# Mutations in an antibody Fv against Drosophila mRpL10

The target is uL10m, or mRpL10, a protein of the large mitochondrial ribosomal subunit in Drosophila melanogaster. The site is a largely polar stretch of helix with its neighbouring loops and strands.

Target sequence: RGKINIQRPKAPHYERARVVAVTQPKYPELPKAKSCFKTRAERTQQQQENPYNEIIAREVRNWLDHSRLVAFFHLSSITADDIFRVRVQLHKQNLHLKSYGSKIIEQAVKNTRYEAIVPLFHSNHCIVFSPDPEKTAALLRIVRRVPQMVLLGGIVEETMLSRNQLVAYAQMPGLHAVQAQLVQTLSQAPGHLIQQLQAHQNSFVQVLDVHAKNQMNEETPKST

Starting Fv: VH: EVQLLESGGVLVQPGGSLRLSCAASGFTFNEYAMTWVRQAPGKGLEWVSSISWSGFNTYFADSVKGRFTISRDNSKNTLYLQMNSLKGEDTAVYYCARERFDSTYGLYMDVWGQGTLVTVSS VL: DIQMTQSPSSLSASVGDSITITCRASQSISSYLNWYQQKPGKAPNLLIYGASSLQSGVPSRFSGSGSGTDFTLTIRTLQPEDFATYYCQQGREYPRTFGPGTVVDFR

Predicted starting complex, target first:
Amino acid sequence: RGKINIQRPKAPHYERARVVAVTQPKYPELPKAKSCFKTRAERTQQQQENPYNEIIAREVRNWLDHSRLVAFFHLSSITADDIFRVRVQLHKQNLHLKSYGSKIIEQAVKNTRYEAIVPLFHSNHCIVFSPDPEKTAALLRIVRRVPQMVLLGGIVEETMLSRNQLVAYAQMPGLHAVQAQLVQTLSQAPGHLIQQLQAHQNSFVQVLDVHAKNQMNEETPKST
Amino acid sequence: EVQLLESGGVLVQPGGSLRLSCAASGFTFNEYAMTWVRQAPGKGLEWVSSISWSGFNTYFADSVKGRFTISRDNSKNTLYLQMNSLKGEDTAVYYCARERFDSTYGLYMDVWGQGTLVTVSS
Amino acid sequence: DIQMTQSPSSLSASVGDSITITCRASQSISSYLNWYQQKPGKAPNLLIYGASSLQSGVPSRFSGSGSGTDFTLTIRTLQPEDFATYYCQQGREYPRTFGPGTVVDFR
Repeated sequence: RGKINIQRPKAPHYERARVVAVTQPKYPELPKAKSCFKTRAERTQQQQENPYNEIIAREVRNWLDHSRLVAFFHLSSITADDIFRVRVQLHKQNLHLKSYGSKIIEQAVKNTRYEAIVPLFHSNHCIVFSPDPEKTAALLRIVRRVPQMVLLGGIVEETMLSRNQLVAYAQMPGLHAVQAQLVQTLSQAPGHLIQQLQAHQNSFVQVLDVHAKNQMNEETPKST
Repeated sequence: EVQLLESGGVLVQPGGSLRLSCAASGFTFNEYAMTWVRQAPGKGLEWVSSISWSGFNTYFADSVKGRFTISRDNSKNTLYLQMNSLKGEDTAVYYCARERFDSTYGLYMDVWGQGTLVTVSS
Repeated sequence: DIQMTQSPSSLSASVGDSITITCRASQSISSYLNWYQQKPGKAPNLLIYGASSLQSGVPSRFSGSGSGTDFTLTIRTLQPEDFATYYCQQGREYPRTFGPGTVVDFR
């Protein structure tokens, strides 16, 4: 099922429609005016039938498939010029700032391990994606100068992190080598009841937090 | 010098199984999604399968769905394609490719391996 | 599924010529169109991504344009190394689909 009811006899150019959909953080006050030419099926099944939502949800899925670092922010009132400057600064660090509606994010993470992130998007928000988790520190430095962007948390290497966990993660020395080793060691190491971790994938976030707090190297061979 | 090197292509009989490998070097392998593309002799390119950076999300062409699986070992910088229930129409050169995504440019394959030939014949 | 077509299927040209290859998608792919070059016995190489962006190392005589459903690849001042097969490929959705290819032969 590709496109449903994509009918644009005098609609805006599809590139313009794509730009509008990608740049808006959530639905405008009114979803795109429902054409009087739309079928009754589309009107009753809008969650599955809105073609712009499906296109943008694929984009979010593609970002998740290509990003080891995902950070979620609450976004206060900010001018278009200011958010553009932030986006440019982030882009120089291979950090990609995007905004998507909550419905679109829900659709994108449906049937994935990330369904738990949906409640973060009830308010105005934005997301930063990057393939390089070592850019977490750079992300936080840039955003520190932008009070309108308030960090909510993130995903690093498939592990969901709270705000405090992500900040702690960014401050760990030798971030690149330590992070890779910690994540893989916890997944592979036998010593500290890693069976609990593998049986309950939802607790990956908590494992990294516990490990960061216990950096004093308790006796157990914690590895991931 | 970014490199992808496929291996494992051989002659197999119909109904047989084969696992292809793609060794990556010169870049941080686990930052990228990966893709297999095949090309039958004298024919065009056909996408076969893709896998997310973590290995959690996988995608398959309809022609191979249910018969092929894709996996990766990020600790060994290696991508795999397990091919089962092979048919004559699976005869092709199989390429692995590194996949990039940006919401401005879409999905593209910026680095390709040299390919490995799989022949399915009696 | 998004079907991709290319025109022409083949062409003959001389060194120094300018040529244009077209690619059409069965539905809009915005600017998510890639071009690859493949020489006989070799792997494909990315030339252009996002309709018009040149991959690093690709000579400036290659250019791409288009959006929506209609795209073009232009090669100005053809060189001996440009005689190859060219594929377009949509980067919007799975399944990833390629055009059937355009063979550029030396006249």

Numbering is sequential along each chain. Antibody residues are marked VH or VL, and unmarked residues belong to the target. All structures and outcomes here are computed predictions, not experimental measurements.

At the start, CDR-H3 lies against the helix from Glu59 to His66, CDR-H2 covers Asp65 and reaches Glu158, CDR-H1 meets Arg68, and CDR-L3 sits beside Arg58. Each trial is made on the parent, the best design so far, and compared with it.

## Trial 1: VH glutamate 99 to leucine

Per the model, VH glutamate 99 to leucine probably lowers affinity sharply. In the parent, this CDR-H3 glutamate lies against His66 and hydrogen-bonds to it. Leucine has neither a charge nor a side-chain acceptor, so it may be a poor partner for the imidazole. The variant has no reliable pose, and we keep the parent.

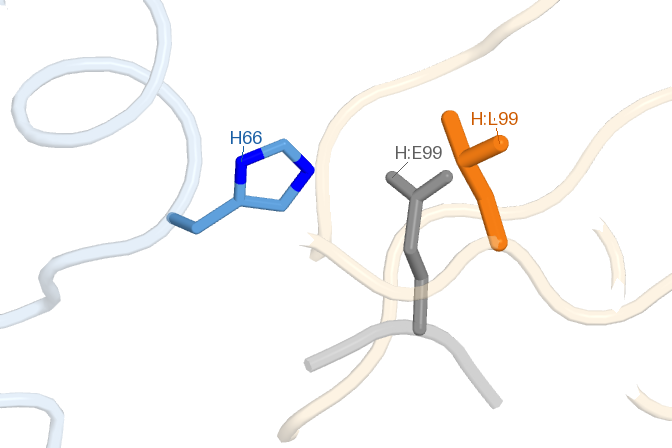
VH glutamate 99 to leucine beside target His66, with the old side chain gray, the new one orange and target residues blue. Here and below, any dashes link polar atoms that lie close in one sampled model; the text goes by what most predictions agree on, which may be fewer bonds.

## Trial 2: VH alanine 33 to lysine

The predicted affinity with VH alanine 33 to lysine falls far below the parent's. This CDR-H1 alanine rests its methyl group on His66. A long, charged side chain probably cannot fit there, although the model cannot place the variant well enough to show a clash. Alanine stays.

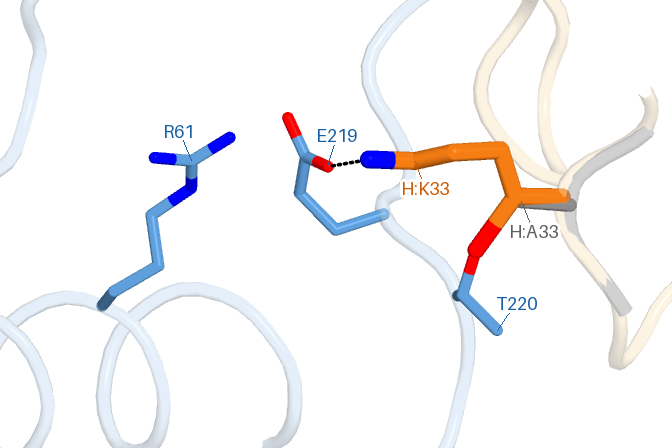
VH alanine 33 to lysine, with the parent overlaid on the new pose and target Arg61, Glu219 and Thr220 drawn.

## Trial 3: VH glutamate 99 to tyrosine

For VH glutamate 99 to tyrosine, the predicted outcome is a large loss of affinity. Tyrosine could in principle replace the hydrogen bond to His66, but it is neutral and much bulkier, and no convincing complex emerges. Taken with leucine, this suggests that charge, size or both matter here. The parent is unchanged.

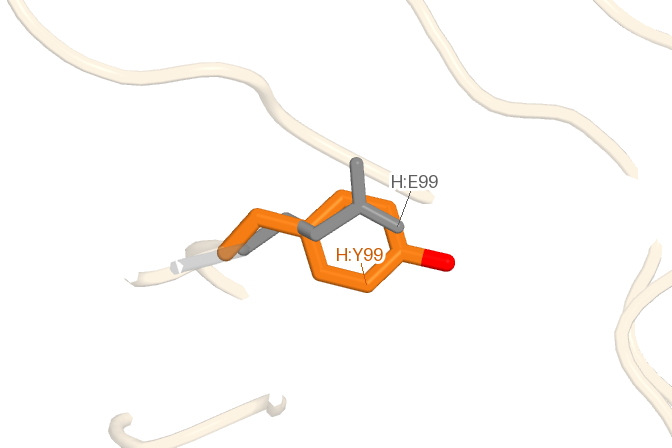
VH glutamate 99 to tyrosine, with the parent overlaid on the new pose and no target residue near enough to draw.

## Trial 4: VH glutamate 99 to aspartate

The variant with VH glutamate 99 to aspartate is predicted to be strongly affinity-enhancing. Aspartate keeps the carboxylate on a chain one methylene shorter. It loses the hydrogen bond and only grazes His66, so its own contacts do not explain the gain.

The pose shifts, however, and VH Glu31 now forms a salt bridge with Arg68 and touches Pro131. The shorter acid may let the whole Fv seat more comfortably. This variant becomes the parent.

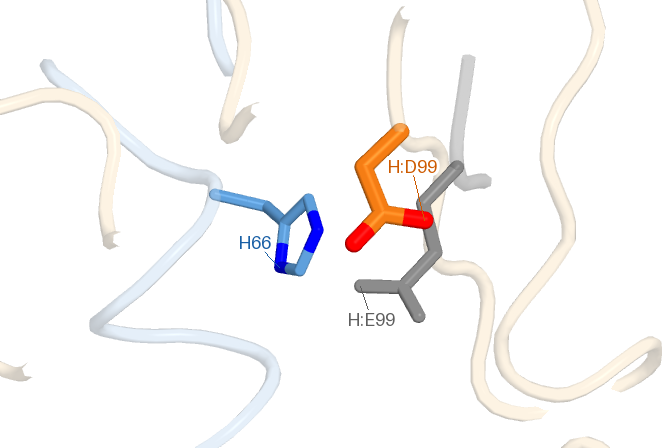
VH glutamate 99 to aspartate beside target His66.

## Trial 5: VH serine 54 to leucine

According to the model, VH serine 54 to leucine probably weakens binding greatly. The CDR-H2 serine sits against Glu158 and hydrogen-bonds to it. Leucine would put a larger hydrocarbon against that carboxylate, which may be why the Fv finds no dependable pose. We keep serine.

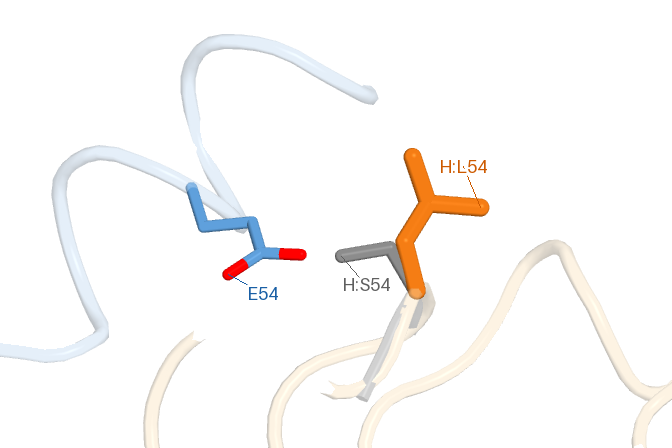
VH serine 54 to leucine, with the parent overlaid on the new pose and target Glu54 drawn.

## Trial 6: VH glutamate 31 to phenylalanine and VH serine 54 to tyrosine

With VH glutamate 31 to phenylalanine and VH serine 54 to tyrosine, computed affinity trails the parent's by a wide margin. Aromatic rings replace both the acid paired with Arg68 and the small hydroxyl partner of Glu158, and the placement becomes uncertain. Either mutation could be responsible, and neither is carried forward.

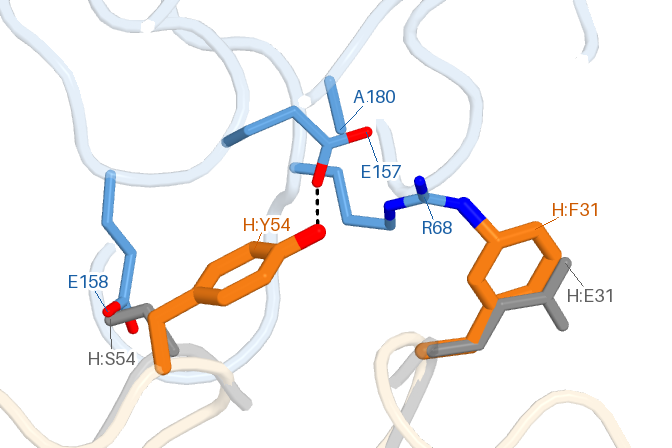
VH glutamate 31 to phenylalanine and VH serine 54 to tyrosine, with the parent overlaid on the new pose and target Arg68, Glu157, Glu158 and Ala180 drawn.

## Trial 7: VH glutamate 31 to glutamine, VH serine 103 to tyrosine and VL arginine 92 to tyrosine

For VH glutamate 31 to glutamine, VH serine 103 to tyrosine and VL arginine 92 to tyrosine together, the prediction is a steep loss of affinity. In the parent, VH Ser103 of CDR-H3 tucks against Glu59 and Trp63 and hydrogen-bonds to Lys98, in a space that may be too tight for tyrosine. Glutamine gives up the charge pairing with Arg68, while the VL mutation removes a positive charge near Arg58. There is no trustworthy pose, and we cannot separate the effects. The parent stands.

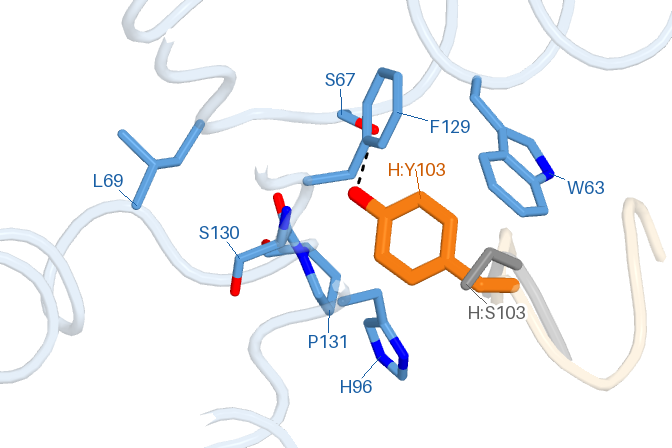
VH serine 103 to tyrosine, with the parent overlaid on the new pose and target residues including Trp63, His96 and Phe129 drawn.

## Trial 8: VH asparagine 30 to glutamate, VH glutamate 31 to serine and VH tyrosine 59 to threonine

The variant combining VH asparagine 30 to glutamate, VH glutamate 31 to serine and VH tyrosine 59 to threonine is modelled as affinity-lowering. VH Glu30 touches Arg68 without the asparagine's hydrogen bond. VH Ser31 trades the salt bridge for hydrogen bonds to Arg68 and the Pro131 backbone.

In CDR-H2, the tyrosine lies against Asp65 and hydrogen-bonds to it, whereas threonine makes no lasting contact, although VH Asn57 now leans on Asp65. Losing the tyrosine's reach is a plausible cost, but it is not tested alone. None of the three is kept.

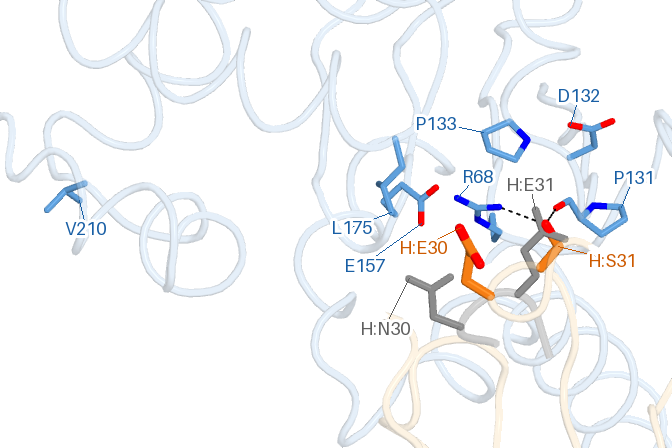
VH asparagine 30 to glutamate and VH glutamate 31 to serine, with target residues including Arg68, Pro131 and Asp132.

## Trial 9: VH phenylalanine 101 to methionine

Per the model, VH phenylalanine 101 to methionine probably cuts affinity severely. This CDR-H3 ring lies across Glu59, Asn62, Trp63 and His66 on one face of the helix. Methionine is hydrophobic too, but flexible and without a broad, flat surface, and the variant does not dock convincingly. Shape seems to matter, and phenylalanine stays.

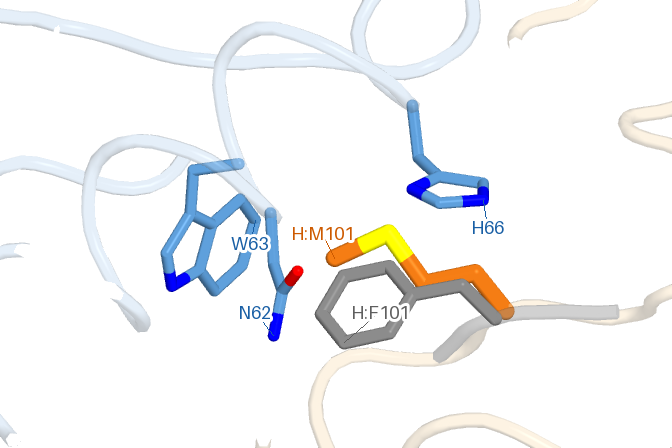
VH phenylalanine 101 to methionine, with the parent overlaid on the new pose and target Asn62, Trp63 and His66 drawn.

## Trial 10: VH glutamate 31 to asparagine, VH threonine 104 to aspartate and VL arginine 92 to tryptophan

The predicted affinity conferred by VH glutamate 31 to asparagine, VH threonine 104 to aspartate and VL arginine 92 to tryptophan exceeds the parent's. VH Asn31 stays against Arg68 and Pro131, replacing the salt bridge with a hydrogen bond and removing a negative charge near Asp132. VH Asn30 loses its own hydrogen bond to Arg68.

In CDR-L3, the arginine sits close to the like-charged Arg58, whereas tryptophan lies against Ile55 and Arg58 and makes a backbone hydrogen bond to the latter. VH position 104 has no persistent target contact before or after. Reduced repulsion and added packing could explain the gain, but no single mutation can take the credit. All three pass into the parent.

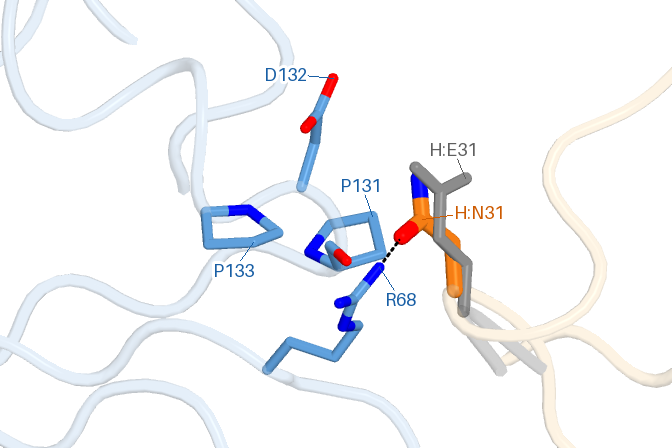
VH glutamate 31 to asparagine, with target Arg68, Pro131, Asp132 and Pro133.

## Trial 11: VH phenylalanine 56 to glutamate

For VH phenylalanine 56 to glutamate, the expected outcome is a large drop in affinity. The CDR-H2 ring rests on Arg113, so an acid might seem a natural replacement, yet no reliable pose results. This loop also faces Asp65 and Glu158, which may repel another carboxylate. We keep the parent.

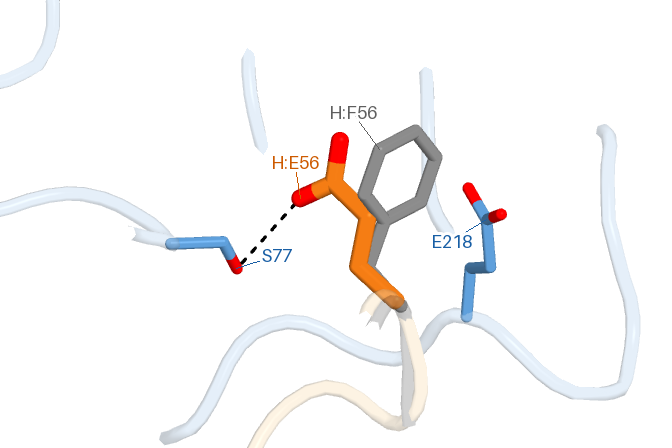
VH phenylalanine 56 to glutamate, with the parent overlaid on the new pose and target Ser77 and Glu218 drawn.

## Trial 12: VH phenylalanine 56 to serine

The variant with VH phenylalanine 56 to serine is predicted to be affinity-enhancing. Serine gives up the contact with Arg113 and hydrogen-bonds to Glu158, while VH Trp53 loses its packing against Asp65. A small, neutral donor apparently suits this acidic neighbourhood better than a ring or another acid. Serine is carried forward.

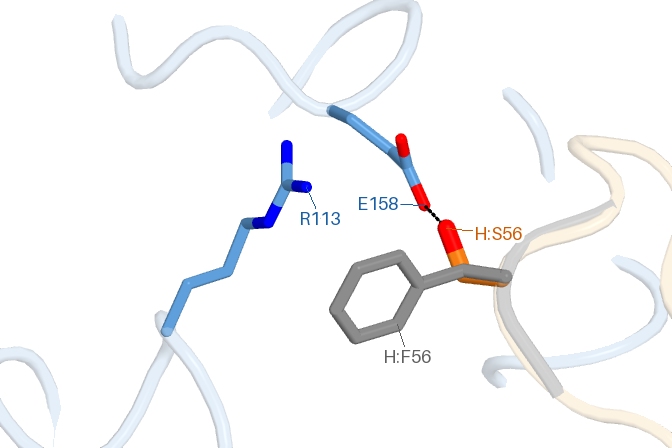
VH phenylalanine 56 to serine, with target Arg113 and Glu158.

## Trial 13: VH phenylalanine 101 to histidine

By the model's estimate, VH phenylalanine 101 to histidine probably lowers affinity greatly. Histidine offers a flat ring to the surface formed by Glu59, Asn62, Trp63 and His66, but it is smaller and more polar, and the pose is uncertain. Together with methionine, this suggests that the helix prefers a side chain both aromatic and hydrophobic. The parent is retained.

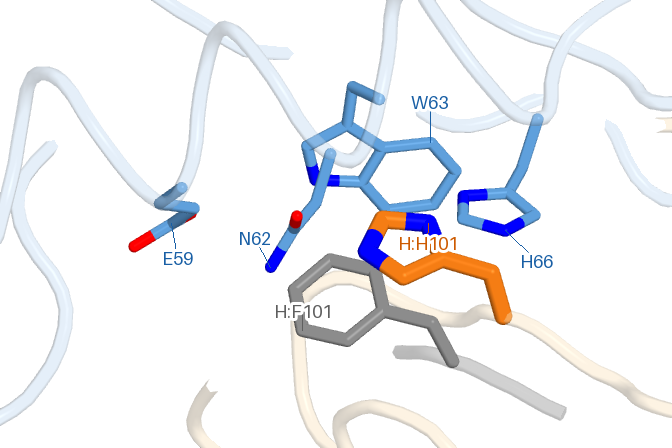
VH phenylalanine 101 to histidine, with target Glu59, Asn62, Trp63 and His66.

## Trial 14: VH tryptophan 53 to lysine

The computed affinity with VH tryptophan 53 to lysine falls far short of the parent's. This CDR-H2 tryptophan spans His66, Ser67, Arg68, Glu157 and Glu158. Lysine retains the hydrogen bonds to the Asp65 and Ser67 backbones, adds one to the Leu64 backbone and forms a salt bridge with Glu158. CDR-H3 also gains contacts with Tyr27, Pro28 and Trp63.

However, the packing against Glu157 and Glu158 disappears, as do the contacts of VH Asn31 with Asp132, VH Ser56 with Glu158 and VH Asp99 with His66. The new interactions apparently cannot replace the broad indole and the fit around it. Tryptophan stays.

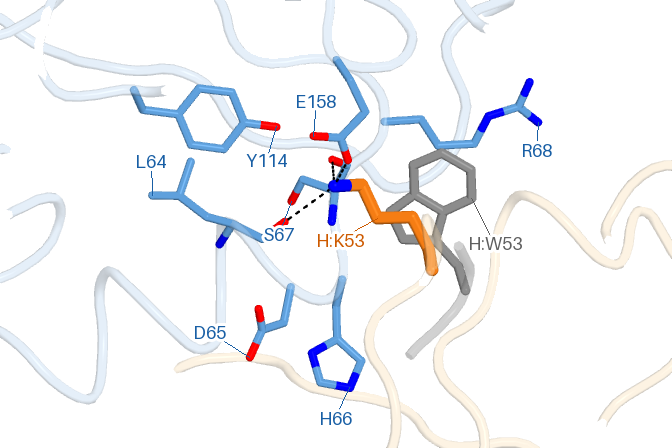
VH tryptophan 53 to lysine, with target Leu64 through Arg68, Tyr114 and Glu158.

## The resulting Fv

The best design in the series comes from trial 12, with a confidently modelled interface and predicted binding far stronger than at the start. It carries VH Asn31, VH Ser56, VH Asp99, VH Asp104 and VL Trp92.

Final Fv: VH: EVQLLESGGVLVQPGGSLRLSCAASGFTFNNYAMTWVRQAPGKGLEWVSSISWSGSNTYFADSVKGRFTISRDNSKNTLYLQMNSLKGEDTAVYYCARDRFDSDYGLYMDVWGQGTLVTVSS VL: DIQMTQSPSSLSASVGDSITITCRASQSISSYLNWYQQKPGKAPNLLIYGASSLQSGVPSRFSGSGSGTDFTLTIRTLQPEDFATYYCQQGWEYPRTFGPGTVVDFR

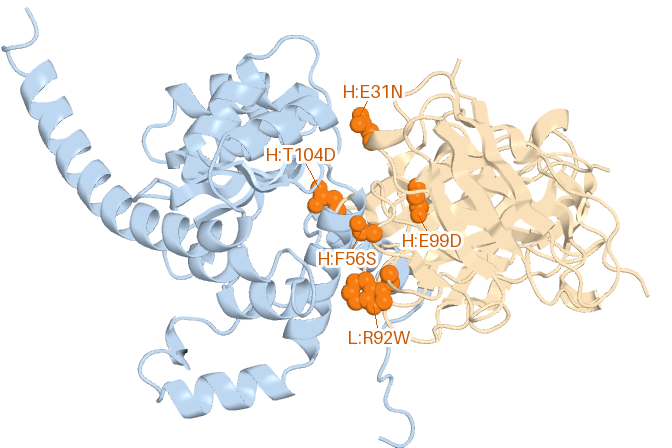
The whole final complex, with the target pale blue, the Fv pale orange and side chains that differ from the start as orange spheres.

## What this target wants from a binder

The predictions favor two large aromatics around His66: VH Phe101 along the helix and VH Trp53 reaching across to Glu157 and Glu158. Beside them, they favor a small VH Ala33 and a short acid at VH position 99.

Around that core, the preferred partners for the target's acids are neutral hydrogen-bond donors: VH Ser54 and VH Ser56 for Glu158, and VH Asn57 and VH Tyr59 for Asp65. VH Ser103 bonds to Lys98, and VL Glu93 pairs with Arg58. VH Asn31 and VL Trp92 make contact without placing like charges together, though they are supported only as a set with VH Asp104.

The predictions argue against bulky replacements at VH positions 33, 54 and 99, an acid at VH position 56, and exchanging either central aromatic for a flexible or more polar side chain, even one that gains a salt bridge.